The target was a DUF2004 domain-containing protein from Planctomycetota, possibly a single domain of it: MNANLIETARRSILSAGIQSEDYPGIGLFVSHHIDELPADYWMNQTGTAKPSADAILNLLEAMEIDDEEADLDEEGEMVIDFTLPGEATQYLLSVTLDSDGQVSDIDMES

The starting binder was an antibody Fv: VH: QVQLQETGGGLVQPGASMKLSCKASGFTFTDELIYWVRQRPGQGLEWVAWILPEDGDTDYNDKVKGRATITRDTSSNTAYLQMSSLTSEDTAVYYCARGPSRNNYWGQGTTVTVSS VL: DIVLTQTPLTLPVSPGQRATISCRASQSLKVININLLQWYQQKPGQPPKLLVYWASRLASGVPARFSGSGSGTDFTLTIHPVEPEDFATYFCQQSFGNSYTFGGGTKLEIK

Modelled complex:
């Protein structure tokens, strides 16, 4: 996985933020997990039981992609999946990069 | 380097009040859940109360509600457990602990003896 | 309140053998993908020490012979091989609800 592409994808989530009208999955991901994960989890990951949306988004880790599974889709797009640390959730924030390396979609997936 | 030091134990008469202190060092006090657990002689562990020092949010074991107050002073990195109307059932070693999970740490405990 | 029931109450084993301790919760401790169940070791005159958190995660500095497993309501602490320093009392504890209740304890004794 190209580290520059991962960082581009991470910054796109943070830049769009939870108020994004183009990518409402970001806000959905944050609101779902802040309501459902326990104070114990947030204390361990962020140092506070009541983290901000930005603190939660900054926790996101890119999931490792097998080189053999780094296939592009039919349009030459790549998907980089992000999730919360500790295997706490099966939900993902998926960033789709087009063939030019630009972000074309950010969505909450399972 | 993390330390939690309990003080304030000792012999008290039935019906009296006590105030235990838990002084924290080696970590950011406002970032961690702090809780009290007691252990009666020869018995298991019983959760008493917890506090989130950041905002002062608390909860209590039903067995001590109405008699117990957990507080904190963020300027001295100290949590407190105050209990009133003590009985022999409150005789125990009282432990202060940080967090119930990965960052868990326990003080050495302070003994409270009620009676006689 | 969530009740945690530990079995057995006492467990005689010889050093080198496997010890298996059970904790059963009165309701599921699972939130999304994590199980909010901890295991502690306590030796006489000492505070408890965390061994396992969130059912299966080994705490820092804990030897690999300790492991936790289980999900939902049924949880297990396994010690293999048992070493002489492992004879102690073991407690499970839940952090799912607002209360942080403990199991009644299991005393691991030399056989």
């Amino acid at each position: 996985m190209n580290a520059n592409l991962i960082e581009t994808a991470r910054r796109s989530i943070l830049s769009a933020g939870i108020q994004s009208e183009d990518y409402p999955g970001i806000g959905l991901f944050v609101s779902h997990h802040i309501d459902e994960l326990p104070a114990d989890y947030w204390m361990n990951q962020t140092g506070t039981a009541k983290p901000s949306a930005d603190a939660i988004l900054n926790l996101l880790e890119a999931m490792e992609i097998d080189d053999e599974e780094a296939d592009l889709d039919e349009e030459g797009e790549m998907v980089i999946d992000f999730t919360l640390p500790g295997e706490a959730t099966q939900y993902l924030l998926s960033v789709t990069l087009d063939s030019d390396g630009q972000v074309s979609d950010i969505d909450m997936e399972s | 380097q993390v330390q939690l030091q309990e003080t304030g134990g000792g012999l008290v008469q039935p019906g009296a009040s006590m105030k235990l202190s838990c002084k924290a060092s080696g970590f950011t006090f406002t970032d961690e859940l702090i809780y009290w657990v007691r252990q009666r002689p020869g018995q298991g562990l019983e959760w008493v109360a917890w506090i989130l020092p950041e905002d002062g949010d608390t909860d209590y074991n039903d067995k001590v509600k109405g008699r117990a107050t957990i507080t904190r002073d963020t300027s001295s990195n100290t949590a407190y457990l105050q209990m009133s109307s003590l009985t022999s059932e409150d005789t125990a070693v009282y432990y202060c602990a940080r967090g119930p999970s990965r960052n868990n740490y326990w003080g050495q405990g302070t003994t409270v003896t009620v009676s006689s | 309140d969530i009740v945690l029931t530990q079995t057995p109450l006492t467990l005689p084993v010889s050093p080198g053998q496997r010890a298996t301790i059970s904790c059963r919760a009165s309701q599921s401790l699972k939130v999304i993908n994590i199980n909010l169940l901890q295991w502690y070791q306590q030796k006489p005159g000492q505070p408890p020490k965390l061994l396992v958190y969130w059912a299966s995660r080994l705490a820092s500095g804990v030897p690999a012979r300790f492991s936790g497993s289980g999900s939902g309501t049924d949880f297990t602490l396994t010690i293999h091989p048992v070493e002489p320093e492992d004879f102690a009392t073991y407690f499970c504890q839940q952090s799912f609800g607002n209360s942080y209740t403990f199991g009644g304890g299991t005393k691991l004794e030399i056989k």

The site comprised a largely helical stretch of the target from H32 to Q45, the G47–K50 loop and the G86–Q90 loop. Light CDR-L1 lay against E36–Y41 and E87–T89, while heavy CDR-H1 and CDR-H2 met M43 and G47–K50. Between them, target D40 was hydrogen-bonded to heavy S101, light W54 and light S95. Numbering is sequential along each chain; binder residues are marked heavy or light, and all others belong to the target.

Nothing was tested at the bench, and all structures and effects on binding were predicted by a model. Each candidate was made from, and compared with, the best design so far, termed the baseline.

Under heavy S101D and light W54D, predicted affinity went down, and the binder could not be placed with confidence. The serine had hydrogen-bonded to D40 and N44, and the tryptophan had bonded to D40 while lying against Y41 and N44. Replacing both donors with carboxylates beside the acidic D40 probably caused repulsion, although their separate costs were unknown.

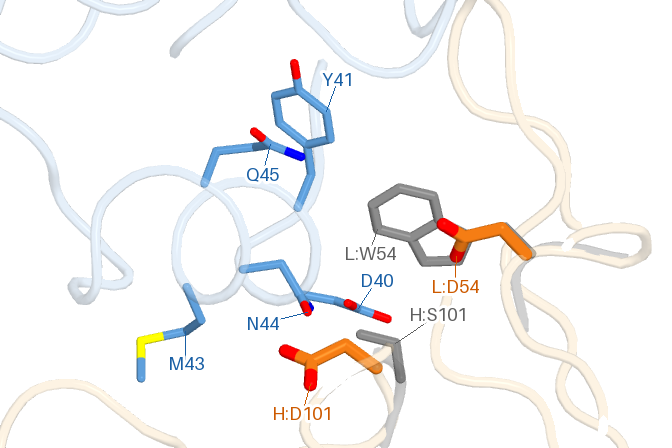
Light W54D and heavy S101D laid onto the earlier pose near target D40, Y41 and N44, with old side chains gray, new ones orange and target residues blue. The close-ups each come from a single predicted structure, whose polar contacts are dashed; the text follows the consensus of the predictions, so the two can differ.

Against the baseline, heavy L33M with light V31F likely lost on binding. The leucine had only grazed M43, whereas the valine had rested on L37 and P38. No reliable pose emerged. A rigid ring may have been too bulky for the valine's place, but the methionine could also have contributed.

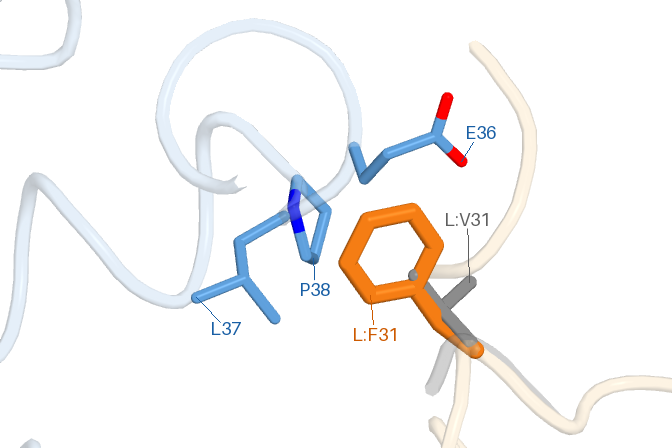
Light V31F laid onto the earlier pose beside target E36, L37 and P38.

Carrying heavy N103S, the binder was predicted to bind less readily, and its position became uncertain. This CDR-H3 asparagine had made only marginal contact with N44, so the contacts did not explain the loss.

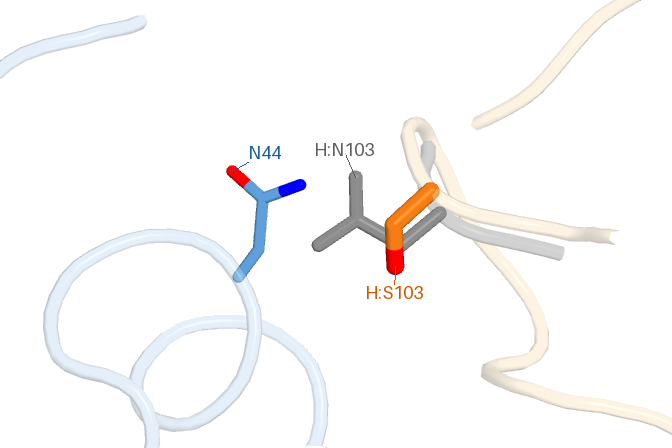
Heavy N103S near target N44.

Heavy E54A with light V31K yielded a binder expected to grip about as firmly as the baseline, which was retained. The alanine gave up the glutamate's hydrogen bond to T48, and the lysine lay against E36 instead of L37 and P38. Light I32 gained contact with H33, while light W54 lost its bond to D40 and its packing on N44. A positive charge beside E36 may have offset these losses.

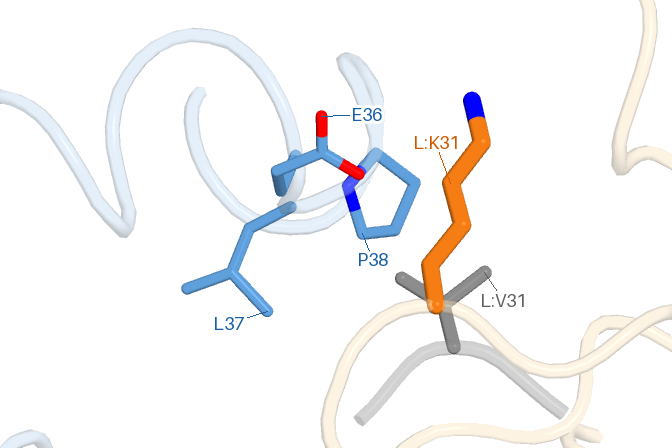
Light V31K beside target E36, L37 and P38.

With heavy D31S and heavy E54W, the modelled grip was worse and no dependable pose was found. The aspartate had packed against G47, and the glutamate had bonded to T48. Because that bond had been lost without net cost in the preceding pair, the tryptophan's bulk or the loss of the aspartate seemed a likelier cause.

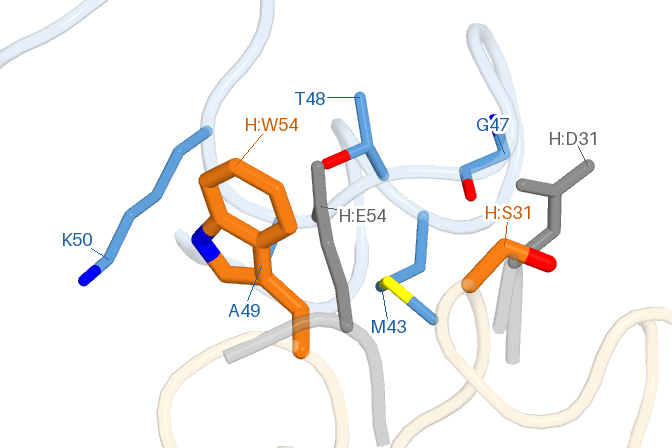
Heavy D31S and heavy E54W beside target M43 and G47–K50.

The predicted effect of light I34E and light L36V was detrimental, leaving the binding mode unresolved. The isoleucine had covered P38, Y41 and A88, and the leucine had also met P38. Placing a charge on this largely nonpolar patch while shortening a nearby side chain plausibly weakened the packing.

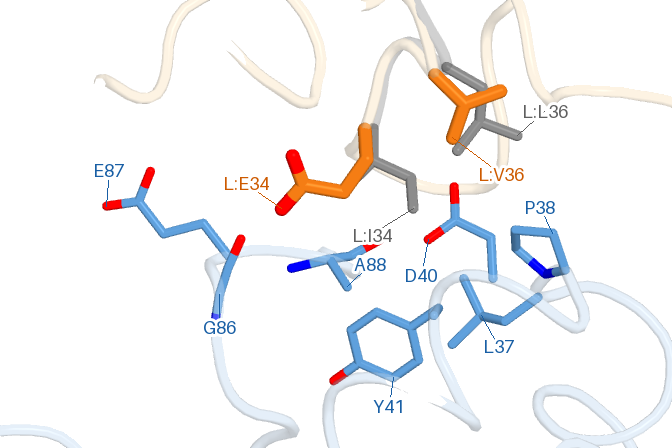
Light I34E and light L36V laid onto the earlier pose near target P38, Y41 and A88.

Under heavy T30S and light L36W, computed affinity fell, with no trustworthy placement on the target. The threonine had scarcely reached G47, which made the replacement of the leucine on P38 the more likely cause. Tryptophan may have exceeded the room available, though it was not tried alone.

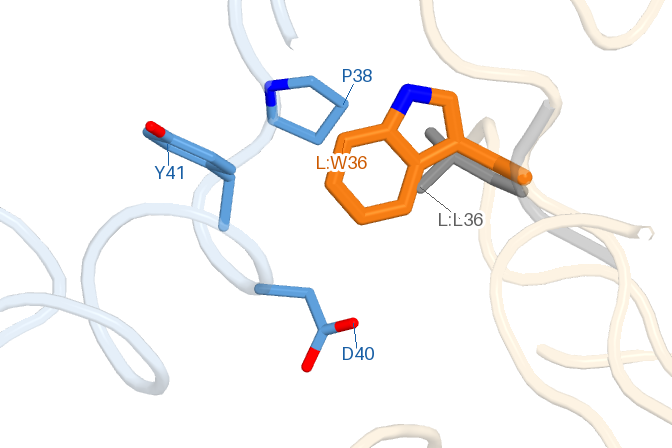
Light L36W beside target P38, D40 and Y41.

Compared with the baseline, light I32S was predicted to lose on binding, and the pose became uncertain. The isoleucine had bridged E36 and L37 on one segment of the target and T89 on another. A short, polar serine presumably could not fill the space between them.

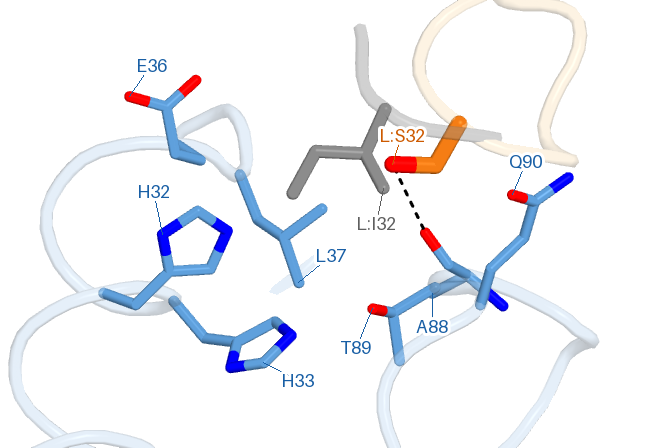
Light I32S near target E36, L37 and T89.

Bearing light V31A, the binder was predicted to bind far more readily and became the new baseline. The valine had touched L37 and P38, whereas the alanine touched only P38, and light R57 also lost its packing on G86. The contacts therefore did not account for the gain. One possibility was that the branched valine had hindered the seating of CDR-L1.

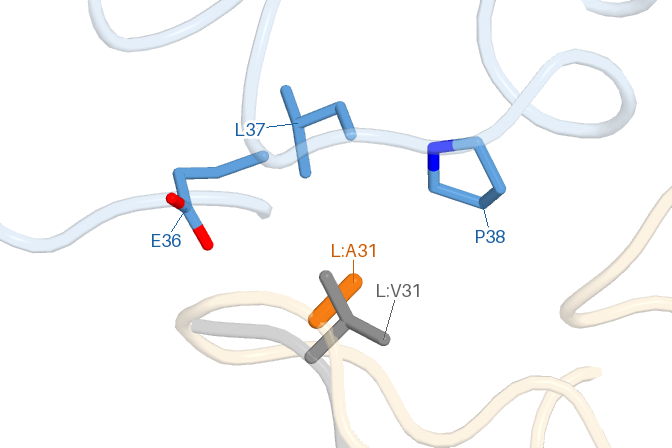
Light V31A beside target E36, L37 and P38.

Heavy R102E yielded a binder expected to grip less firmly. In the new baseline the arginine only brushed N44, as did the glutamate that replaced it. With contacts unchanged, the loss may have reflected the reversal of charge near an acidic target surface.

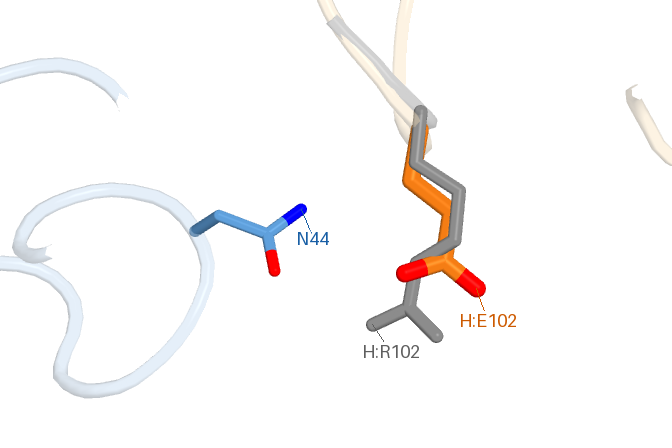
Heavy R102E near target N44.

With light A31Q, the predicted grip was far worse, and the model no longer settled on a pose. The alanine had needed only a methyl group to meet P38. Glutamine's failure suggested limited room here, although the earlier tie involving lysine, which could reach toward the oppositely charged E36, indicated that size was not the only factor.

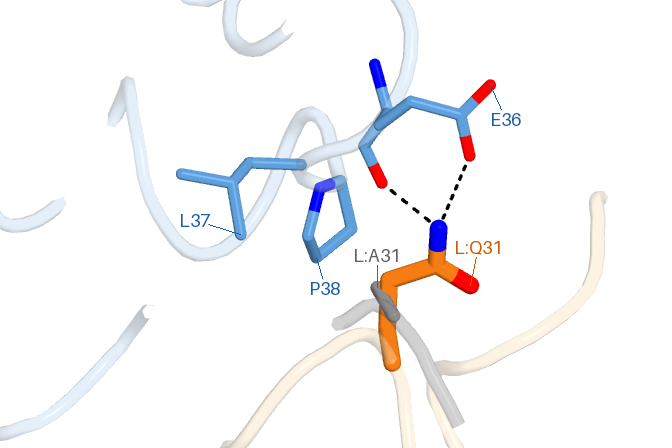
Light A31Q beside target E36, L37 and P38.

The effect of heavy S101V on computed binding was detrimental. The serine's hydrogen bond to D40 gave way to simple packing, and light R57 regained contact with G86. Valine offered the carboxylate no side-chain donor, and neither had the earlier aspartate, suggesting that the hydroxyl mattered.

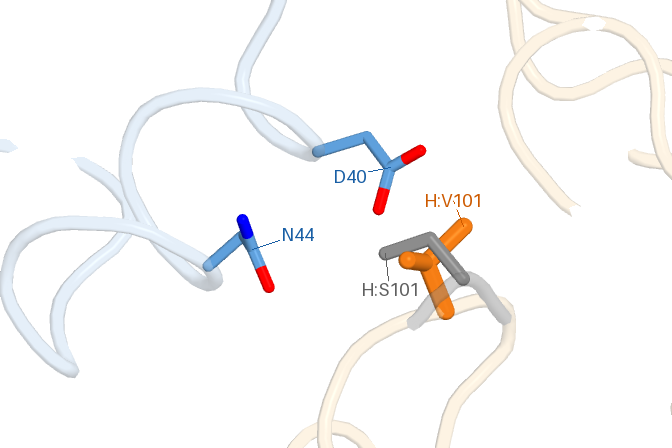
Heavy S101V beside target D40 and N44.

Under light A31S and light L36F, predicted affinity went up, and both changes entered the baseline. Where the alanine had touched P38, the serine hydrogen-bonded to the backbone of E36 and rested on L37. The phenylalanine kept the leucine's contacts with P38 and D40 and extended to Y41, while light I34 lost contact with L37. The new bond, the broader aromatic contact or both could have produced the gain.

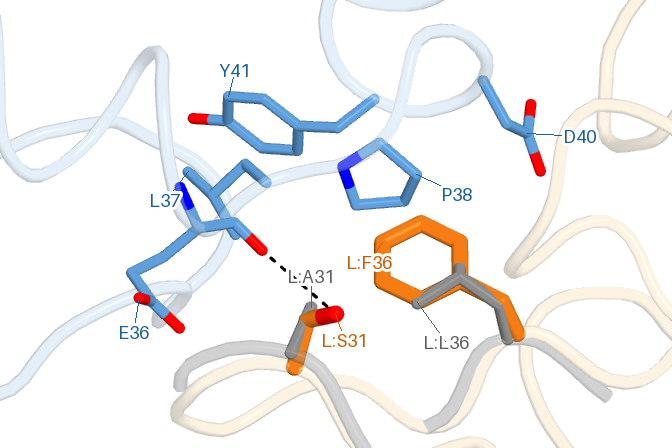
Light A31S and light L36F beside target E36–P38, D40 and Y41.

Against that baseline, light G97N likely won on binding and was carried forward. Neither residue at this CDR-L3 position made steady contact with the target, so the interface offered no explanation. Replacing a flexible glycine may have steadied the loop.

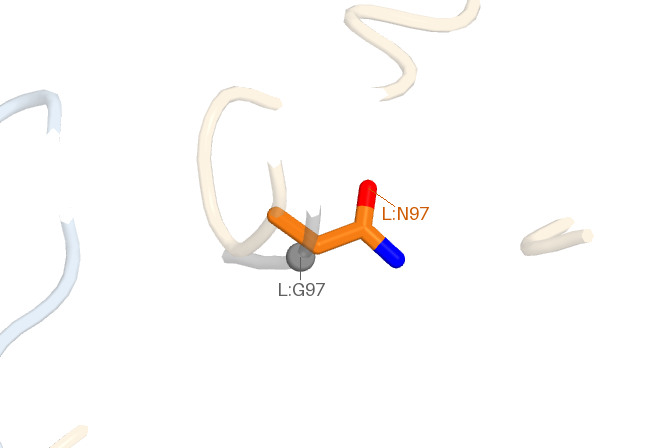
Light G97N, with no target residue close enough to be drawn.

With heavy G99L and heavy P100V in CDR-H3, the binder was predicted to bind more readily, and both were kept. The glycine had made no steady contact, and the leucine just reached D40. The proline had packed on D40 and M43, whereas the valine covered M43 and N44. Elsewhere, heavy D31 gained packing on T48 and a backbone-to-backbone hydrogen bond with A49, and heavy L52 met K50. The pair may thus have settled the heavy chain more closely against the T48–K50 segment.

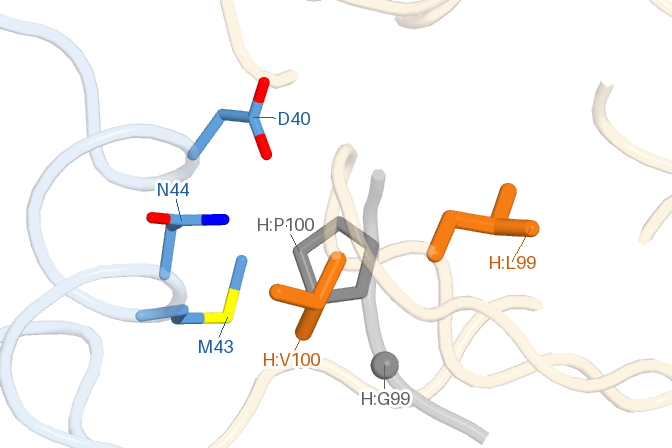
Heavy P100V and heavy G99L beside target D40, M43 and N44.

Light I32G yielded a binder with a weaker modelled grip. The isoleucine's packing on E36, L37 and T89 dwindled to faint contact with A88 and T89, and neighbouring light N33 lost its packing on those two residues. Hydrogen bonds gained to N44, from heavy S101 and the backbone of heavy R102, did not compensate. As with serine, the result pointed to a need for hydrophobic bulk.

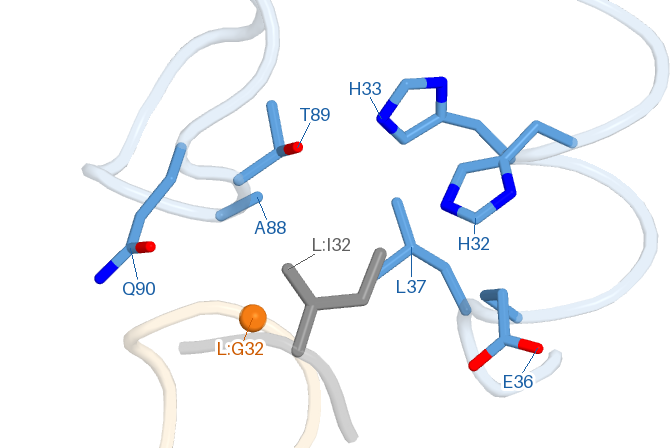
Light I32G near target E36, L37, A88 and T89.

With light F96N, the predicted grip was about the same, and the baseline stood. Both side chains only skimmed P38, which probably explained why an aromatic ring could be exchanged for a small amide with little consequence.

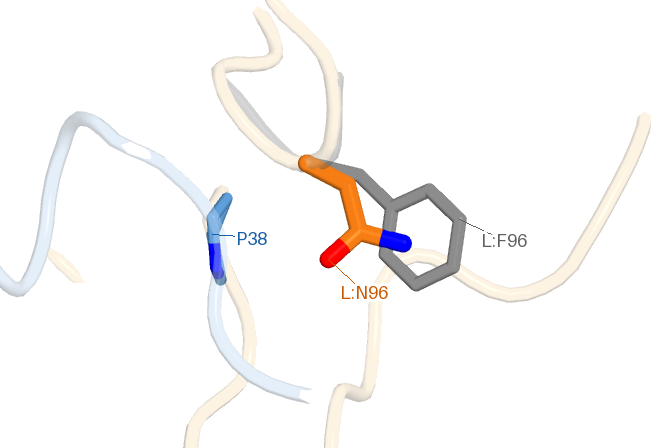
Light F96N near target P38.

The predicted effect of light F36I and light S95F was strongly detrimental. The isoleucine retained contact with P38 but lost the ring's reach to D40 and Y41. At light 95, phenylalanine still lay against D40 but could not supply the serine's hydrogen bond, and heavy L52 lost contact with A49. Both changes removed an interaction with D40, so neither could be held solely responsible.

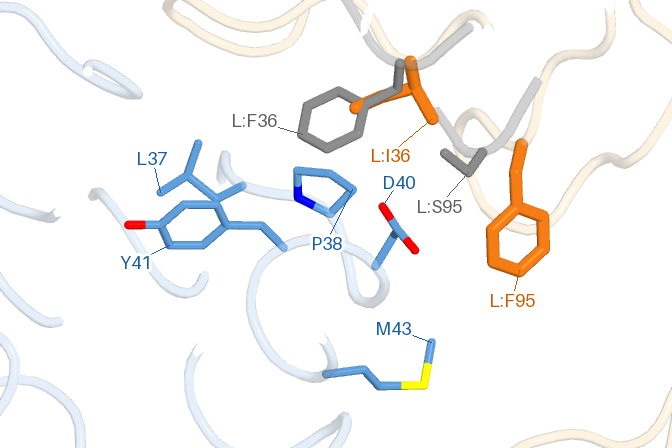
Light F36I and light S95F near target P38, D40 and Y41.

The best design combined light V31S, L36F and G97N with heavy G99L and P100V. It was predicted to bind far better than the start, with a confidently modelled interface.

Its sequence was: VH: QVQLQETGGGLVQPGASMKLSCKASGFTFTDELIYWVRQRPGQGLEWVAWILPEDGDTDYNDKVKGRATITRDTSSNTAYLQMSSLTSEDTAVYYCARLVSRNNYWGQGTTVTVSS VL: DIVLTQTPLTLPVSPGQRATISCRASQSLKSININFLQWYQQKPGQPPKLLVYWASRLASGVPARFSGSGSGTDFTLTIHPVEPEDFATYFCQQSFNNSYTFGGGTKLEIK

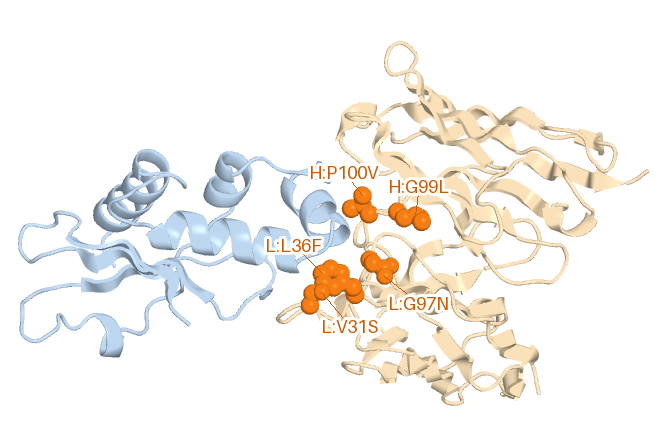
The final complex, with the target pale blue, the binder pale orange and side chains that differ from the start as orange spheres.

Taken together, the predictions favored a binder that surrounded D40 with hydrogen-bond donors and covered the adjacent nonpolar surface. Heavy S101, light S95 and light W54 supplied the donors. In CDR-L1, the preferred arrangement was a small alanine or serine at light 31, a bulky hydrophobic isoleucine at light 32 spanning E36, L37 and T89, another at light 34 against Y41 and A88, and phenylalanine at light 36 across P38, D40 and Y41. Light N33 and R57 held the backbone of the G86–A88 segment. On the heavy chain, L33, L52 and V100 provided nonpolar packing around M43 and A49, D31 bonded to the backbone of A49, and D55 and D57 formed salt bridges with K50, although these roles were not tested singly. Light N97 and heavy N103 were also favored despite little or no contact.

The predictions disfavored glutamine at light 31, serine or glycine at light 32, valine at heavy 101 and glutamate at heavy 102. Evidence from paired changes also argued against acidic residues beside D40 or at light 34, phenylalanine at light 31 or 95, and valine, isoleucine or tryptophan at light 36.